# Nanobody variants against a Halobacteriales metal-binding protein

A lone tyrosine marks one edge of a mostly helical site on the target, a metal-binding protein from Halobacteriales. The site also holds a glutamate, two adjacent leucines and a lysine-arginine pair.

Target sequence: MTDRHELVEDLYHHLEATASLPVATRPSQYLGEAQAIVGDARGAPEPVVEKRVSQAALLLSHVDETGSEEADEHVERAREVVDEVLSEVR

Starting nanobody (VHH) sequence: EVQLVESGGGLVQPGGSLTLSCAASGSTISSYYMAWYRQAPGKKRELVAGIFVGRIPAYMDSVKGRFTISRDNAKNSVYLQMNSLRAEDTAVYYCAADDQEDPYTDYWGQGTLVTVSS

Every structure and effect here is computed, and none has been confirmed by experiment. Numbering runs sequentially along each chain, not by an antibody scheme. Each variant is built on and compared with the parent sequence, the best design so far, and all replacements are in the binder.

At the start, the binder's CDR2 lies across target Y30, E33, L58 and L59, CDR1 touches target Q55, and CDR3 brings two aspartates to the basic patch of target K51 and R52.

1. A58M+D98E is predicted to be very harmful. In the parent sequence, A58 of CDR2 rests on target L58, while D98 of CDR3 forms salt bridges with target K51 and R52 and a hydrogen bond to Q55. The variant cannot be placed reliably. Since charge is preserved, extra length at either position may be the problem.

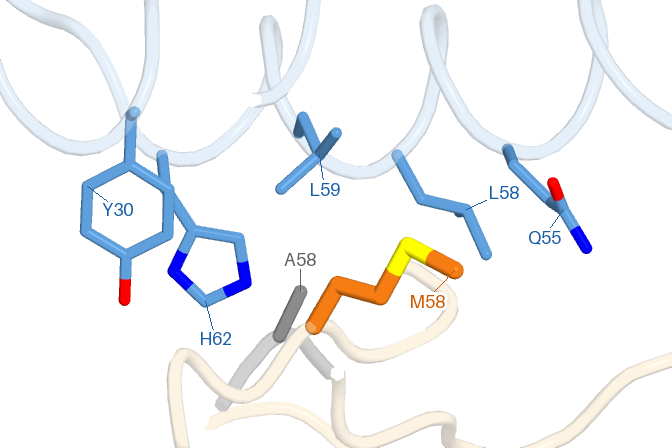
A58M, with the old side chain gray and the new one orange, beside target Y30, Q55, L58, L59 and H62 in blue. Here and below, any dashes link polar atoms that lie close in one sampled model; only those that persist from model to model count as bonds in the text.

2. V53P+A58M+D98E is also predicted to be very harmful. The added proline replaces a CDR2 valine that only grazes target E33. It fails to rescue the other two replacements, and the binding geometry remains uncertain.

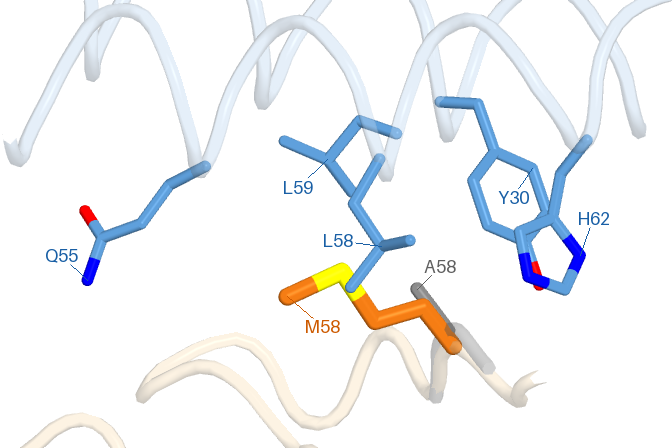
A58M near target Q55, L58 and L59.

3. The prediction for Y33Q+F52K is harmful. Y33 of CDR1 lies against target Q55, and F52 of CDR2 spans target E33, I37, Q55 and L59. No dependable complex emerges, but trading two rings for flexible polar chains plausibly costs nonpolar packing.

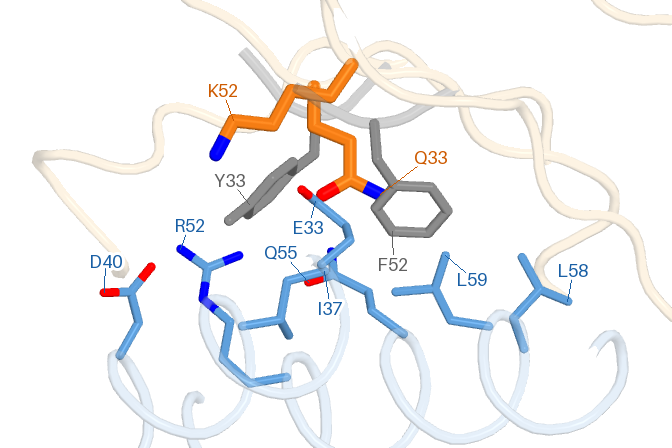
F52K and Y33Q with target E33, I37, Q55 and L59.

4. I56P+D98I+Y104Q is predicted to do great harm. In the parent sequence, I56 of CDR2 contacts target Q29 and Y30, and Y104 of CDR3 brushes target V48. The new contacts are unresolved, though isoleucine cannot reproduce the salt bridges of D98 and proline may distort CDR2.

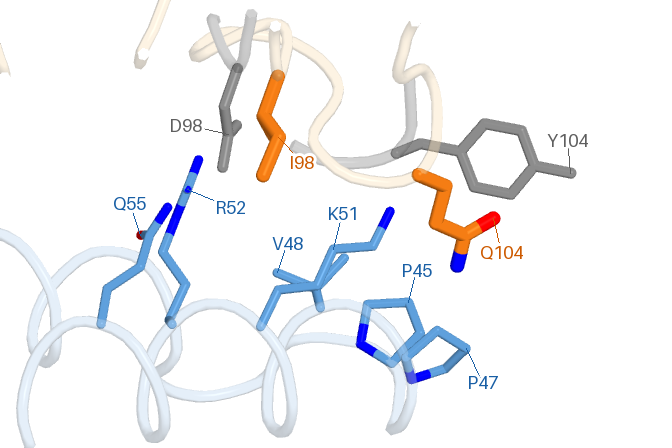
Y104Q and D98I with target V48, K51, R52 and Q55.

5. Y33F+A58M is predicted to be harmful. Phenylalanine keeps the contact with target Q55. Methionine extends from target L58 to Q55 and L59, while binder F52 loses its hold on Q55, suggesting that the longer chain crowds its neighbor.

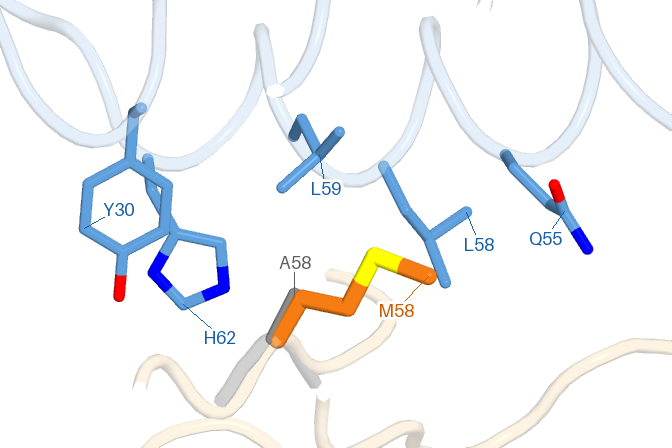
A58M against target Q55, L58 and L59.

6. Y33F+G54T is predicted to be helpful and becomes the parent sequence. The CDR2 glycine has no stable partner, whereas threonine touches target E33 and hydrogen-bonds to it. Binder F33 stays on target Q55, and framework K64 gains packing against target S61. A hydroxyl meeting a carboxylate is a likely benefit, although neither replacement is tested alone.

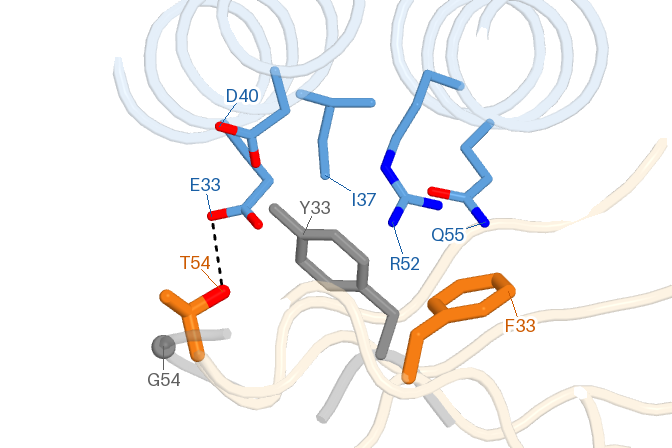
Y33F and G54T with target E33, I37 and Q55.

7. F52M+I56L is predicted to help, and both replacements carry forward. Methionine keeps target E33 and L59 but gives up I37 and Q55, and leucine keeps target Q29 and Y30 but leaves E33. Framework L47 now reaches target Q55. Contact is mostly lost, so the gain has no clear structural explanation.

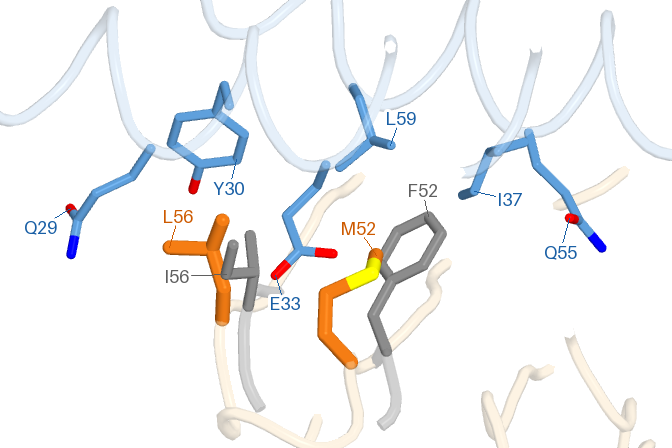
F52M and I56L with target Q29, Y30, E33 and L59.

8. F33T+L56I+Y104M comes out as harmful in the prediction. Isoleucine regains target E33, and methionine adds target P47 to the tyrosine's contacts with P45 and V48. However, threonine scarcely reaches target Q55, and binder L47 loses it too. Uncovering that glutamine may outweigh the additions.

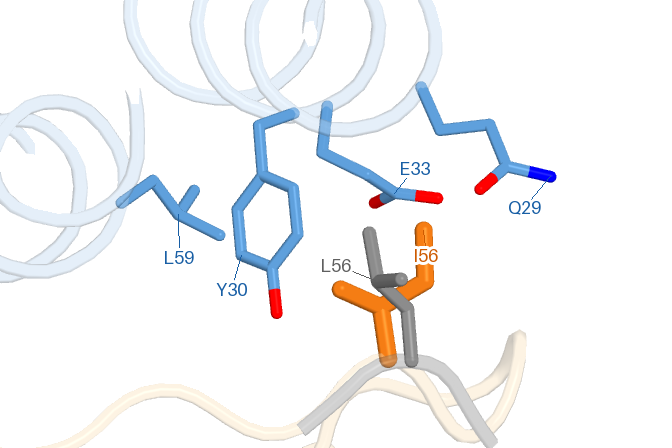
L56I beside target Q29, Y30 and E33.

9. A58I+D106E is predicted to be very harmful. Alanine sits on target L58 and L59, and isoleucine also presses on target Y30 and H62. In CDR3, glutamate preserves the salt bridge to target K51, but binder D98 loses its packing on that lysine. The larger side chains may be shifting a close fit.

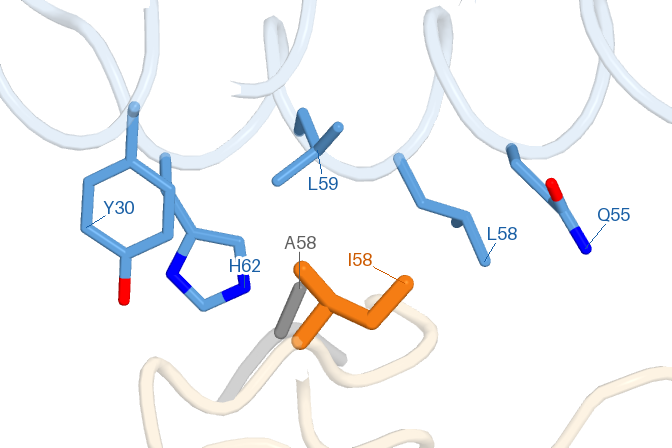
A58I among target Y30, L58, L59 and H62.

10. For F33H+A58H+D98L, the predicted effect is very harmful, with no trustworthy placement of the binder. Leucine removes the charge that pairs with target K51 and R52, while histidines put polar rings at the positions facing target Q55 and the leucine pair. Any of these could contribute.

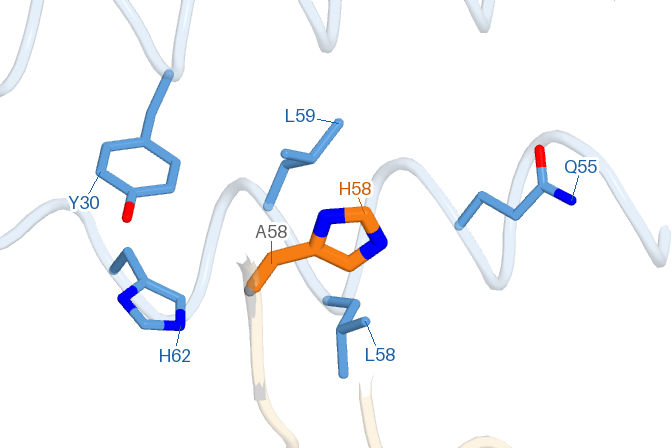
A58H, overlaid on the parent sequence's pose, near target Y30, L58, L59 and H62.

11. F33L+R55G+P57I is predicted to be helpful, giving the next parent sequence. Leucine retains the contact with target Q55. In CDR2, position 55 has no lasting contact before or after, and I57 keeps the backbone hydrogen bond that proline makes to target Y30. Binder L56 gains target E33, so the glycine and the loss of proline may let the loop settle more comfortably.

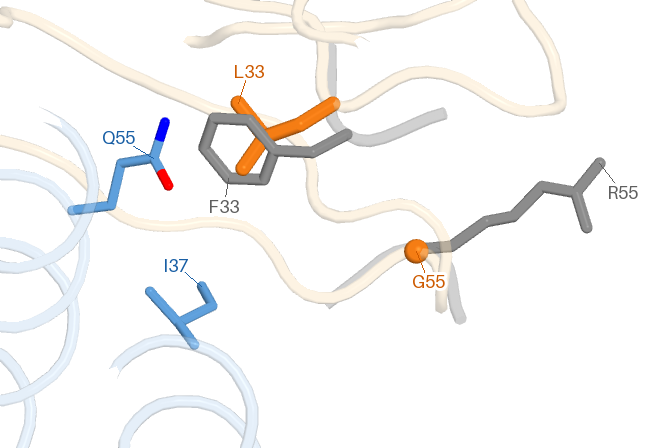
F33L and R55G with target I37 and Q55.

12. L56R+A58V is predicted to be very harmful. Arginine keeps leucine's packing on target Q29, Y30 and E33, adding a hydrogen bond to Q29 and a salt bridge to E33. Valine reaches beyond the leucine pair to target H62. The new polar bonds may not repay the cost of burying arginine or of enlarging binder position 58.

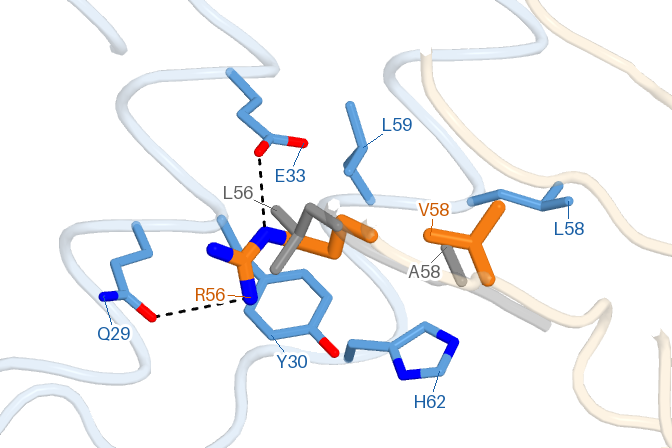
L56R and A58V with target Q29, E33, L58 and H62.

13. A58L+Q100H is likewise very harmful by prediction. In CDR3, histidine turns glutamine's glancing contact with target D40 into packing and a hydrogen bond. Leucine meets the same target leucines as alanine, but binder M52 moves from target L59 to I37, as though displaced by the added bulk.

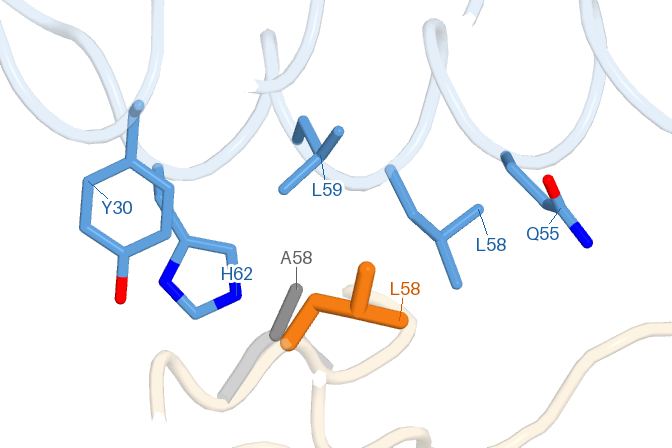
A58L facing target L58 and L59.

14. L56I+A58I+Q100M is predicted to be severely harmful. Position 56 keeps its partners, M100 settles on target I37 and R52, and I58 adds target H62. Meanwhile, binder L33 leaves target Q55, and target S61 loses both its backbone hydrogen bond with binder Y59 and its packing with binder K64. That edge of the interface appears to loosen.

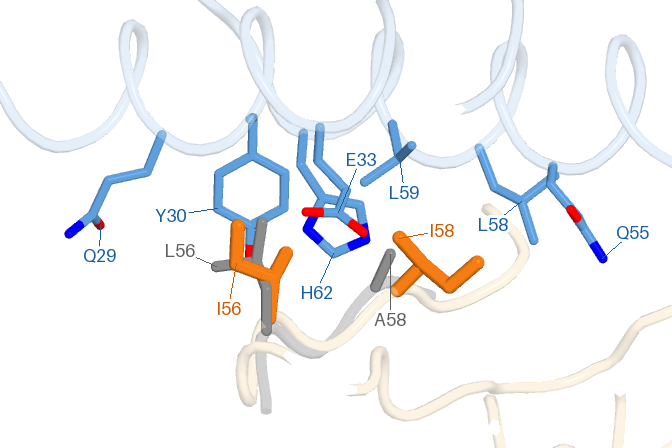
L56I and A58I with target Y30, E33, L58, L59 and H62.

15. T54S+L56I+Q100M is predicted to be harmless, about level with the parent sequence, which is retained. Serine keeps the hydrogen bond to target E33, isoleucine keeps target Q29, Y30 and E33, and methionine leans on target R52. Two replacements are shared with variant 14, which points to A58I as the likely cause of harm there.

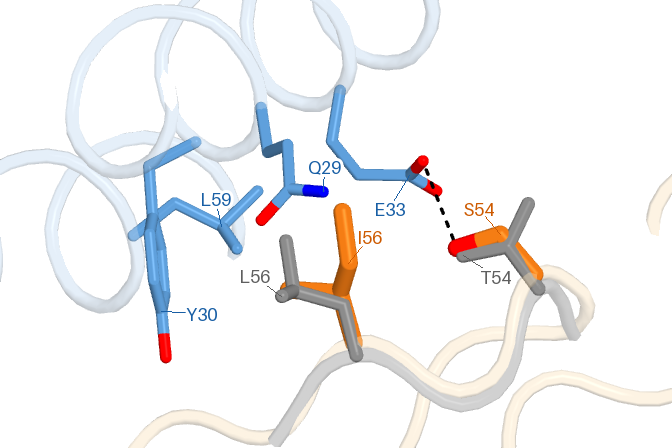
L56I and T54S beside target Q29, Y30 and E33.

16. The prediction for L33F+M52F+A58I is harmful. Binder F33 holds target Q55, F52 adds target I37, and I58 adds target H62. Binder Y59 and K64 lose the same contacts with target S61 as in variant 14, consistent with isoleucine acting as a wedge.

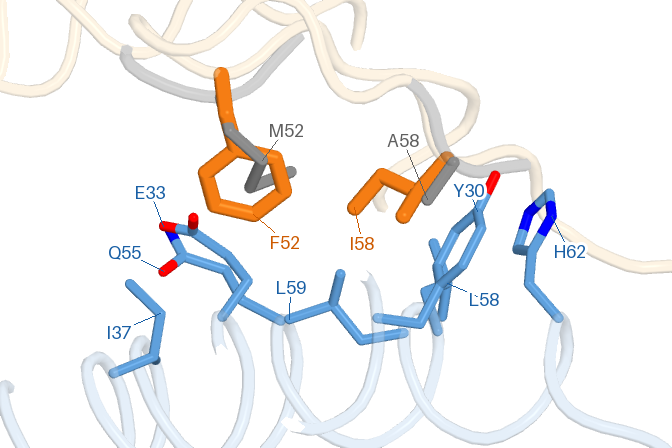
A58I and M52F with target E33, I37, L58, L59 and H62.

17. L33I+L56F+I57K is predicted to be very harmful. Isoleucine only skims target Q55, and phenylalanine keeps target Q29 and Y30 but loses E33. Lysine preserves the backbone bond to target Y30, and binder Q100 gains a hydrogen bond to target D40. Poorer fit at binder positions 33 and 56 is a possible cause, though the added charge may also matter.

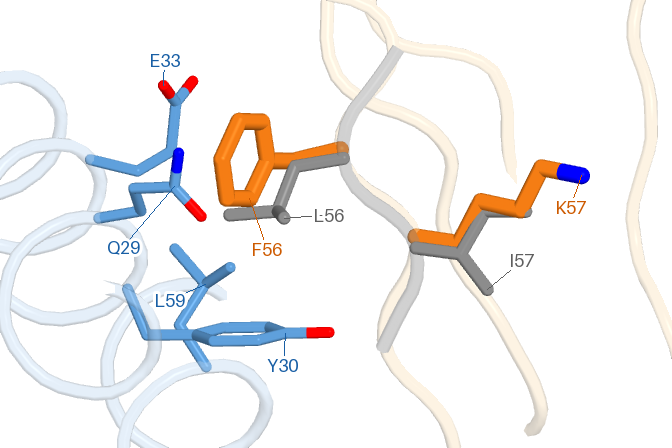
L56F and I57K near target Q29, Y30 and E33.

18. A58L+D106Y is predicted to be strongly harmful. Tyrosine lies against target K51 but cannot make the aspartate's salt bridge. As in variant 13, binder M52 shifts from target L59 to I37, and here binder Y59 and K64 also lose contacts with target S61. Crowding and lost charge pairing may both count.

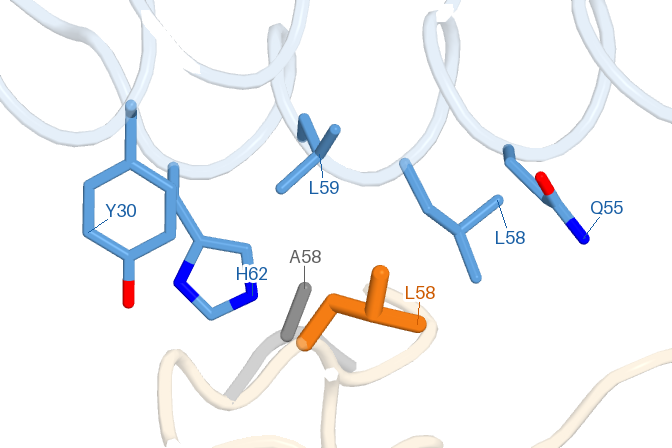
A58L with target L58, L59 and H62.

19. M52R+D99Q is predicted to be harmful. Arginine forms a salt bridge with target E33 and touches I37, but abandons methionine's contact with target L59. In CDR3, Q99 makes a backbone hydrogen bond to target R52, which aspartate hardly reaches, and Q100 engages target D40. Binder L33 loses target Q55. The polar gains seem not to offset the lost packing.

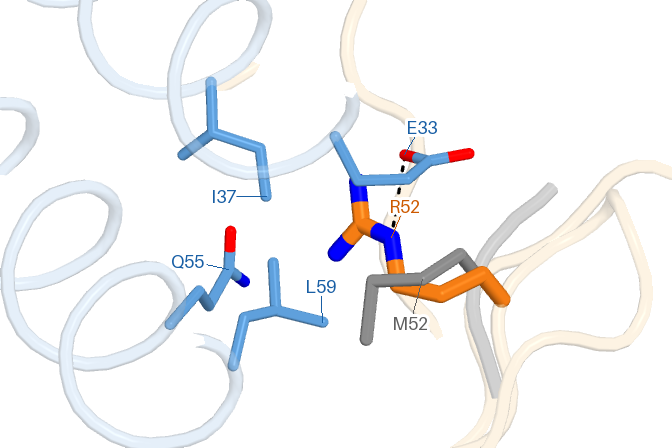
M52R among target E33, I37, Q55 and L59.

The best design is variant 11, which carries Y33L+F52M+G54T+R55G+I56L+P57I relative to the start. It is predicted to be far better than the starting nanobody, and its interface is modelled with moderate confidence.

Final sequence: EVQLVESGGGLVQPGGSLTLSCAASGSTISSYLMAWYRQAPGKKRELVAGIMVTGLIAYMDSVKGRFTISRDNAKNSVYLQMNSLRAEDTAVYYCAADDQEDPYTDYWGQGTLVTVSS

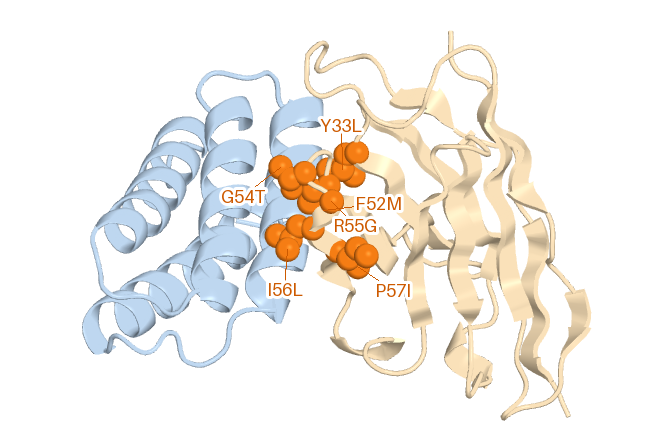
The whole final complex, with the target pale blue, the binder pale orange and side chains that differ from the start as orange spheres.

The predictions favor a close-fitting CDR2 with alanine at binder position 58, opposite target L58 and L59. Every variant that enlarges it fares worse, although each carries other replacements too. Nearby, they favor methionine at 52 against target L59, a small hydroxyl side chain at 54 for target E33, and leucine or isoleucine at 56 against target Q29 and Y30. The favored loop also has G55 and I57, which arrive together with L33, the CDR1 residue covering target Q55. Backbone hydrogen bonds link binder I57 to target Y30 and binder Y59 to target S61 and H62, where framework K64 adds support.

In CDR3, the predictions favor keeping D98 for target K51 and R52 and D106 for target K51, though neither is varied alone. They disfavor variants that lengthen or neutralize these aspartates, add bulk at binder position 58, or put a positive charge at binder position 52 or 56, even when a new salt bridge forms.